The target is a DUF4142 domain-containing protein from Acidobacteriaceae.

Target sequence: MNRMLTCVCCLALAVPAFGQKKAEKAGGDQQFIEMAAQTDMVEANLGQLAASNGDAQPVKDFAQTLVTDHTSDYNQLKTIAQQANLNVPDAIDATHNKAMIDPMQKLKGAAFDKKYIQDMIAGHEKAIAMYKKESTMAQSDAIKSYATAALPVLQKHLDAAKELAKAKPSAKPAQ

Starting nanobody sequence: QVQLVESGGGLVQPGRSLRLSCAASGYAKSKSILAWYRQAPGKQRELVASISSDGSTNYADSVKGRFTISRDNGKNTVYLQMNSLKPEDTAVYYCNVRFFRYWGQGTQVTVSS

The two are predicted to dock like this:
Amino acid sequence: MNRMLTCVCCLALAVPAFGQKKAEKAGGDQQFIEMAAQTDMVEANLGQLAASNGDAQPVKDFAQTLVTDHTSDYNQLKTIAQQANLNVPDAIDATHNKAMIDPMQKLKGAAFDKKYIQDMIAGHEKAIAMYKKESTMAQSDAIKSYATAALPVLQKHLDAAKELAKAKPSAKPAQ
Amino acid sequence: QVQLVESGGGLVQPGRSLRLSCAASGYAKSKSILAWYRQAPGKQRELVASISSDGSTNYADSVKGRFTISRDNGKNTVYLQMNSLKPEDTAVYYCNVRFFRYWGQGTQVTVSS
Repeated sequence: MNRMLTCVCCLALAVPAFGQKKAEKAGGDQQFIEMAAQTDMVEANLGQLAASNGDAQPVKDFAQTLVTDHTSDYNQLKTIAQQANLNVPDAIDATHNKAMIDPMQKLKGAAFDKKYIQDMIAGHEKAIAMYKKESTMAQSDAIKSYATAALPVLQKHLDAAKELAKAKPSAKPAQ
Repeated sequence: QVQLVESGGGLVQPGRSLRLSCAASGYAKSKSILAWYRQAPGKQRELVASISSDGSTNYADSVKGRFTISRDNGKNTVYLQMNSLKPEDTAVYYCNVRFFRYWGQGTQVTVSS
């Protein structure tokens, strides 16, 4: 007898909560796009740095693959974000520069190779987790499809980095 | 530290050509992706052309067929040949290694009808 009055009020309150939930998902898509773009730019930057600072040729070849793949992905990401009315950063932010770029610029030789491979493993594990979440949670269908399609490529990169981590380091001391 | 010095800009009439040069030092090695960017008044900086270490090039649609990027790895120099210039090409032109954070002063290109 009294349940019909309370149900109407609850439905009206749910409509504003539903609108807030949509805004939160769109905000999540924006954060995903920002972090994906930062990942691409950092990895393309570091891969180019590896050409001068790295030591082992297999590490340099892997780094060049990351430059190619992440530059291509960044360009695709801009297109997909435009379709979703989202913003893509065009520069590496201060946080990523301090955490990822600055420490690597001072390293050379085997020390560069070791930290670079460790950072690429950790970075790709984090990226895979973020992309898996977005592949199911994205508000934009285009972003959901993009995140799903990117996962095999990220896994291939991670597997290659892990194989390089198993390889014997150079016997030559860093100078 | 990367230093980038752009040169070759100037005032030209529509339909004419300019050749921009960029001397890069520091990180800019033969394995880098080198690029030209431009910034028109009141607009954001945009990528114009890039050239990867294997010589592969990419161009903004607005310049395809008119502009040519090239590099001389021996001199660590990147060039932009700009043909059939239009008033819309008026901008400050910058070179950089792609995704690097430091910028030179650029070189002004003005195409006046």

All structures and binding outcomes here are computed predictions, and none has been tested by experiment.

Arg98Lys in the binder's CDR3 (numbering runs sequentially along each chain) produces far looser predicted binding than the starting design. Arg98 makes a backbone hydrogen bond to target Gln48 and also hydrogen-bonds to target Asn75. With lysine, the nanobody can't be placed reliably on the target. Positive charge alone is evidently not enough, and I suspect the reach and hydrogen-bonding geometry of the guanidinium group matter.

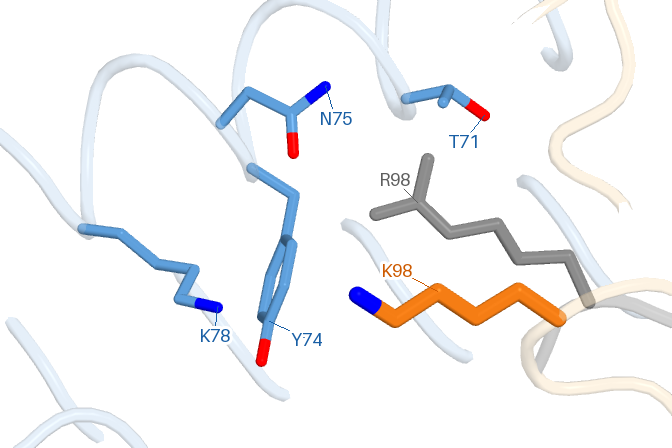
Binder Arg98Lys, with the old side chain in gray, the new one in orange, and target Thr71, Tyr74, Asn75 and Lys78 in blue. The close-ups each come from a single predicted structure, whose polar contacts are dashed; a bond that most other predictions lack is treated as absent in the text.

Here's how the Tyr27Phe/Phe100Leu variant comes out: it is predicted to bind much worse than the start. In CDR1, Tyr27 lies against target Leu49 and hydrogen-bonds to target Gln105, whereas phenylalanine, lacking the hydroxyl, settles against target Gln48. In CDR3, Phe100 covers target Asn45 and Gln48, but leucine only grazes Asn45. Either loss could be responsible.

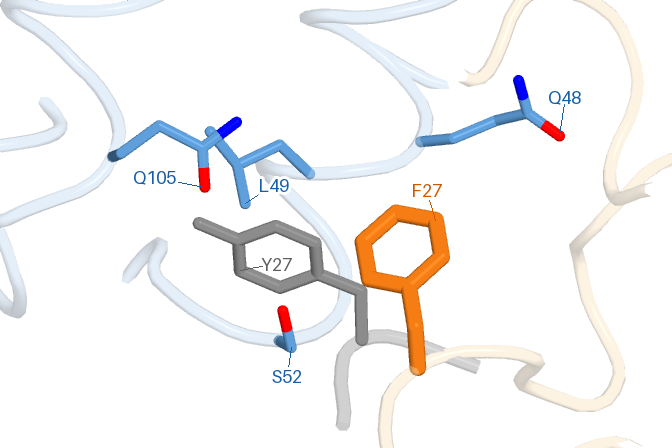
Binder Tyr27Phe with target Gln48, Leu49, Ser52 and Gln105.

After Ile33Gln/Phe99Val, the binder is expected to hold the target far more loosely than the start does. Ile33 rests on target Gln48 and Val67, with a backbone hydrogen bond to Gln48. Phe99 sits among target Met41, Ala44, Thr71 and Tyr74, with a backbone hydrogen bond to Asn45. The variant has no dependable binding mode. Making one hydrophobic contact polar while shrinking another plausibly undermines the core of the interface, though I can't separate the two effects here.

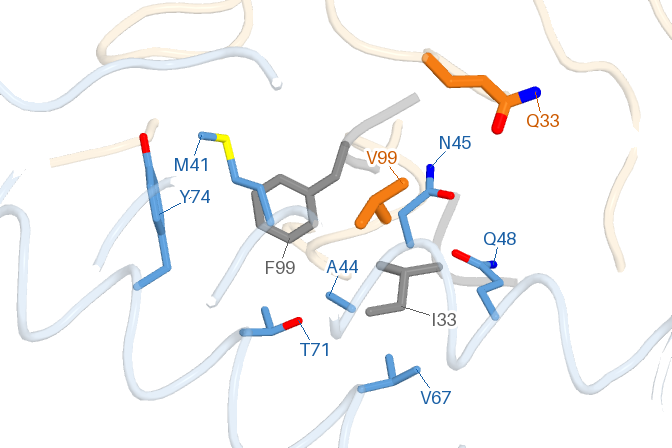
Binder Ile33Gln/Phe99Val with target Met41, Ala44, Asn45, Gln48, Val67, Thr71 and Tyr74.

I'd call Ser32Leu/Asp54Gly a winner over the start for predicted binding. Binder Ser32 only brushes target Gln48, while leucine packs against it, presumably using the methylene groups of the glutamine. Position 54, in CDR2, makes no lasting target contact as either aspartate or glycine. The visible gain is at 32, but an indirect contribution from the glycine remains possible. Both mutations are carried forward.

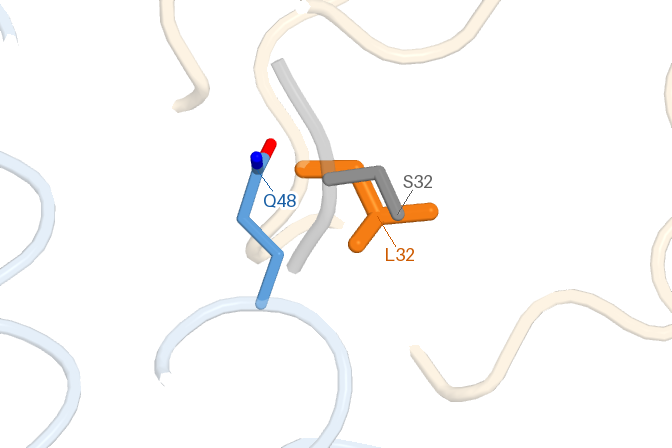
Binder Ser32Leu with target Gln48.

Lys31His, compared with the best design so far, gives looser modelled binding. Binder Lys31 lies along target Ala51 and Gln64, and histidine keeps only the Ala51 contact. A long, flexible side chain probably spans these two helical positions better than a short one ending in a ring. Lysine stays.

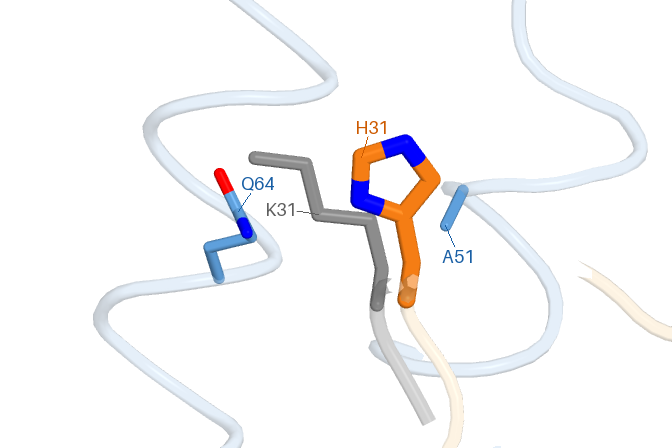
Binder Lys31His with target Ala51 and Gln64.

With the Val97Leu variant, the prediction is that it binds much worse than the best design so far. Binder Val97 hardly touches target Gln48, yet leucine leaves the complex without a convincing arrangement. So slight a contact doesn't explain the result. My guess is that the smaller, beta-branched valine helps position the neighboring Arg98 and Phe99.

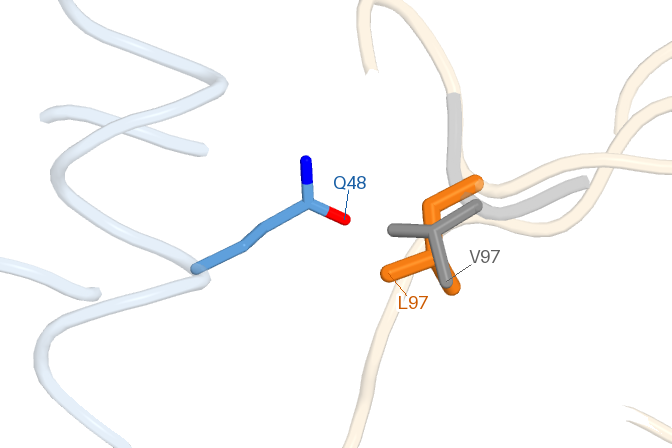
Binder Val97Leu with target Gln48.

After Ala28Asp/Leu34Met/Arg98Leu, the binder's predicted grip is far weaker than that of the best design so far. Beforehand, Ala28 skims target Ala51 and Ser52, Leu34 has no consistent target contact, and Arg98 bonds to target Gln48 and Asn75. Afterwards there is no trustworthy complex to inspect. Leucine's side chain can't hydrogen-bond to Asn75, which makes it a suspect, but the new charge at 28 or the methionine could also hurt.

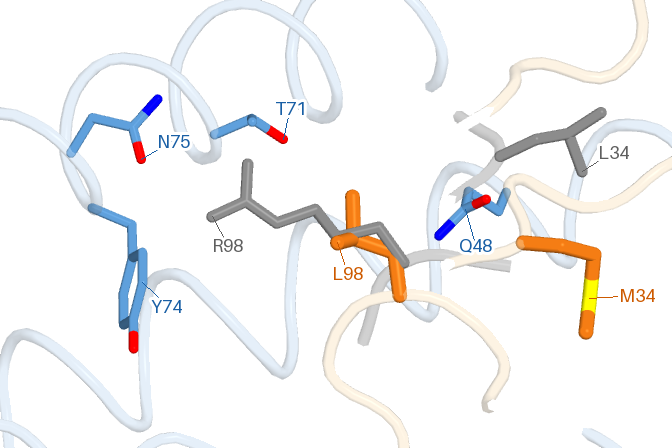
Binder Arg98Leu and Leu34Met with target Gln48, Thr71, Tyr74 and Asn75.

I'd count Arg98Phe/Phe99Ser/Phe100Asn as a heavy loss in computed binding against the best design so far. The nanobody docks differently, with Phe98 against target Gln48, Leu49 and Ser52 and the arginine's hydrogen bonds gone. Ser99 only glances off target Gln48 and Ala51, abandoning the site around Met41, Ala44 and Tyr74. Asn100 loses the old packing on target Asn45 and Gln48. The new aromatic contact apparently can't replace what these three CDR3 residues provide together.

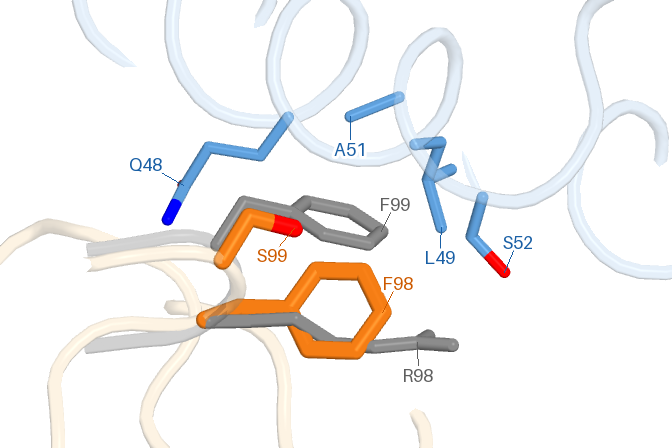
Binder Arg98Phe and Phe99Ser, the old binder laid onto the new pose, with target Gln48, Leu49, Ala51 and Ser52.

Leu32Ile/Asn58Leu/Phe100Thr, set against the best design so far, produces tighter predicted binding. The mutated sites don't show why. Ile32 packs against target Gln48 as leucine does, position 58 stays at the fringe of target Asn75, and Thr100 touches target Asn45 and Gln48 less than phenylalanine does.

The gains appear elsewhere in CDR1, where Tyr27 now leans on target Gln48 and Ala28 forms a backbone hydrogen bond to target Ser52. I read that as a small reseating of the loop, which can't be credited to any one mutation. All three are carried forward.

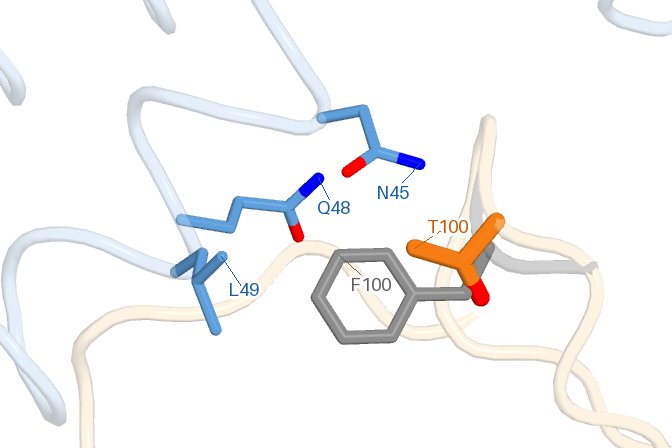
Binder Phe100Thr with target Asn45, Gln48 and Leu49.

Here's the story with Phe99Tyr: it is predicted to bind far worse than the best design so far. The phenylalanine ring nestles among target Met41, Ala44, Thr71 and Tyr74, and adding a single hydroxyl leaves no reliable docking. This largely nonpolar pocket probably lacks either room for the oxygen or a suitably placed partner to repay its loss of water.

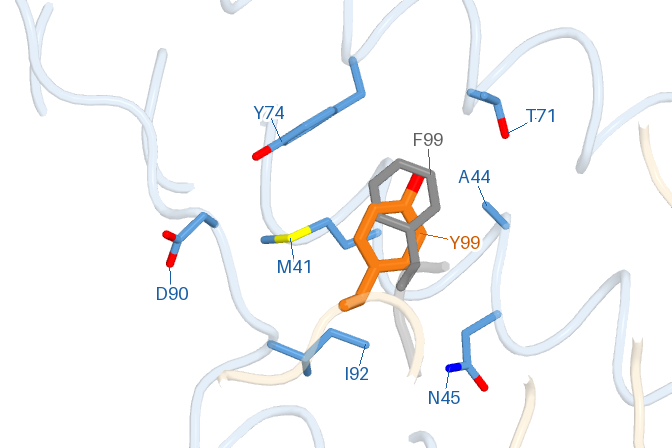
Binder Phe99Tyr with target Met41, Ala44, Asn45, Thr71, Tyr74, Asp90 and Ile92.

After Phe99Val alone, the modelled binder holds on far more loosely than the best design so far. Again no well-defined complex emerges, this time with binder Ile33 intact. Valine is hydrophobic but presumably too short to fill the space between target Met41 and Tyr74. Taken with the tyrosine result, this suggests a pocket selective for both size and nonpolar character.

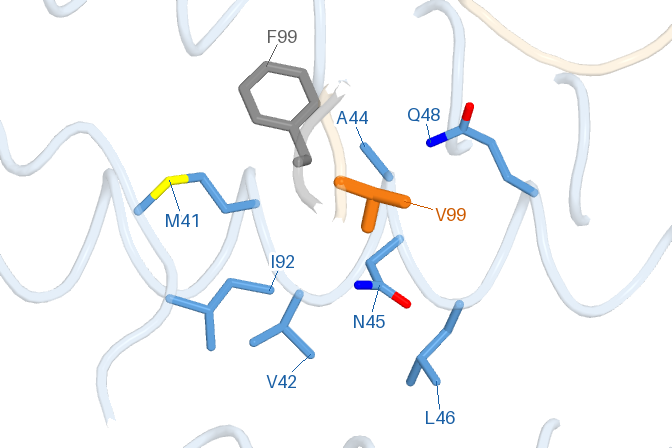
Binder Phe99Val, laid onto the earlier design's pose, with target Met41, Ala44, Asn45, Gln48 and Ile92 among the residues drawn.

I'd call Gly26Leu/Tyr27Phe a loser by a wide margin in predicted binding, next to the best design so far. Binder Gly26 just reaches target Ser52 and Tyr27 rests on target Gln48, while the variant's placement is too uncertain to read. The loop may need glycine's backbone freedom, or the tyrosine hydroxyl may matter. Both variants containing Tyr27Phe fare badly, but each carries a second mutation.

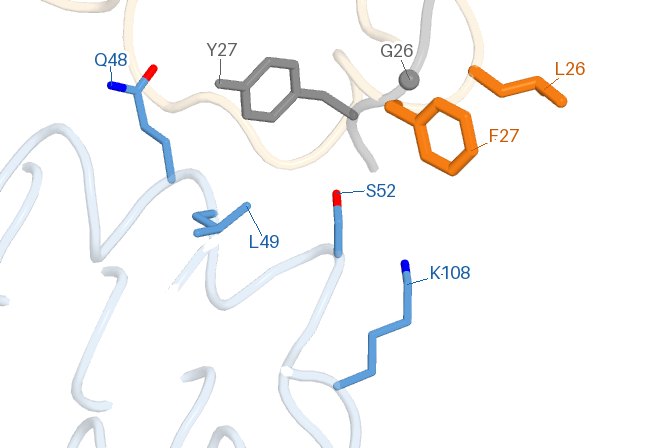
Binder Gly26Leu/Tyr27Phe, laid onto the earlier design's pose, with target Gln48, Leu49, Ser52 and Lys108.

Lys29Phe, compared with the best design so far, yields tighter computed binding. Neither side chain at this CDR1 position makes a persistent target contact, so direct packing doesn't explain it. Elsewhere, binder Arg101 recovers the hydrogen bond to target Gln105 seen in the starting design. The effect may be indirect, perhaps through the conformation of the loops. Phe29 is carried forward.

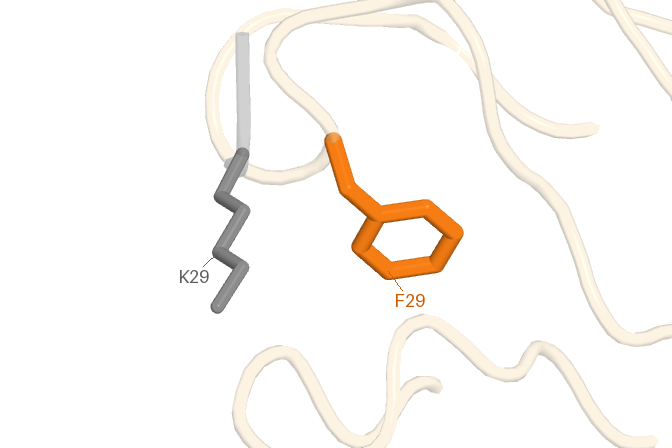
Binder Lys29Phe, with no target residue close enough to be drawn.

As for the Tyr27Leu/Arg98Ile variant, it is expected to bind worse than the best design so far. Tyr27 at this stage lightly touches target Gln48, Leu49 and Ser52, and leucine retains only the touch on Ser52. Ile98 preserves the backbone hydrogen bond to target Gln48 but loses the bond to Asn75. That fits a preference for arginine, although position 27 may share the blame, and it shows that this background can still dock without Arg98.

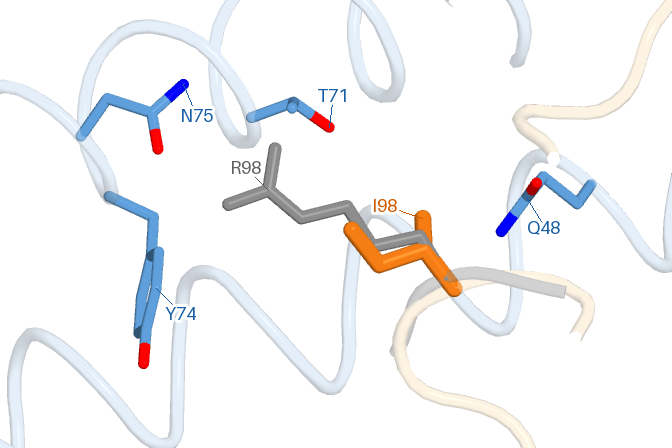
Binder Arg98Ile with target Gln48, Thr71, Tyr74 and Asn75.

After Ile32Leu, the binder is predicted to hold the target about as tightly as the best design so far does. Leucine makes less contact with target Gln48, while binder Tyr27 gains packing against target Ser52. Binder Ala28 and Lys31 lose their backbone hydrogen bonds to target Ser52 and Gln64, and binder Tyr102 loses its bond to target Gln105. Those losses cost surprisingly little, so these bonds may be dispensable or offset by the new packing. Isoleucine stays.

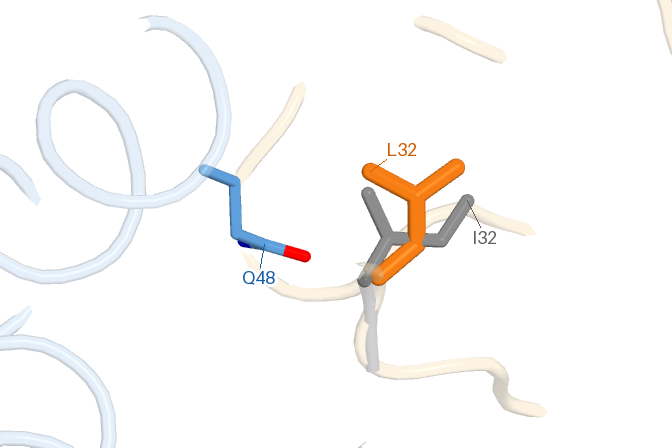
Binder Ile32Leu with target Gln48.

The best design overall carries Lys29Phe/Ser32Ile/Asp54Gly/Asn58Leu/Phe100Thr. It has a confidently modelled interface and is predicted to bind far better than the start.

Its sequence is: QVQLVESGGGLVQPGRSLRLSCAASGYAFSKIILAWYRQAPGKQRELVASISSGGSTLYADSVKGRFTISRDNGKNTVYLQMNSLKPEDTAVYYCNVRFTRYWGQGTQVTVSS

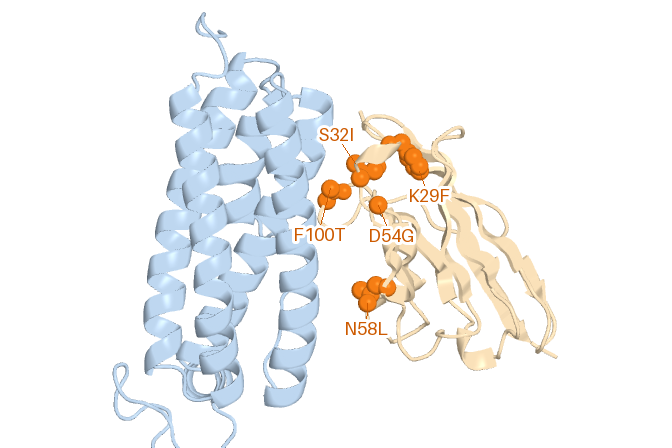
The whole final complex, with the target in pale blue, the binder in pale orange, and side chains that differ from the start as orange spheres.

The predictions favor a binder that meets this target's helices with CDR1 and CDR3, both making backbone hydrogen bonds to target Gln48. The clearest side-chain preferences are phenylalanine at binder position 99, filling the pocket of target Met41, Ala44, Thr71 and Tyr74, and arginine at 98, reaching target Asn75, with valine just before them. Further along CDR3, Arg101 lies against target Asn97 and forms a salt bridge with target Asp102, and both it and binder Tyr102 hydrogen-bond to target Gln105, though neither position is varied here.

In CDR1, the favored arrangement has a long Lys31 across target Ala51 and Gln64, isoleucine or leucine at 32 beside target Gln48, and hydrophobic Ile33 against target Val67 and Thr71. Phenylalanine is preferred to lysine at binder position 29 despite making no steady contact, and position 100 need not be aromatic, at least alongside Ile32 and Leu58.

What the predictions warn against most is the seemingly conservative swap in the binder's CDR3: leucine at 97, lysine at 98, and tyrosine or valine at 99 are each very costly alone. They also favor leaving binder Gly26, Tyr27, Ala28 and Ile33 as they are, though that evidence comes only from combined mutations.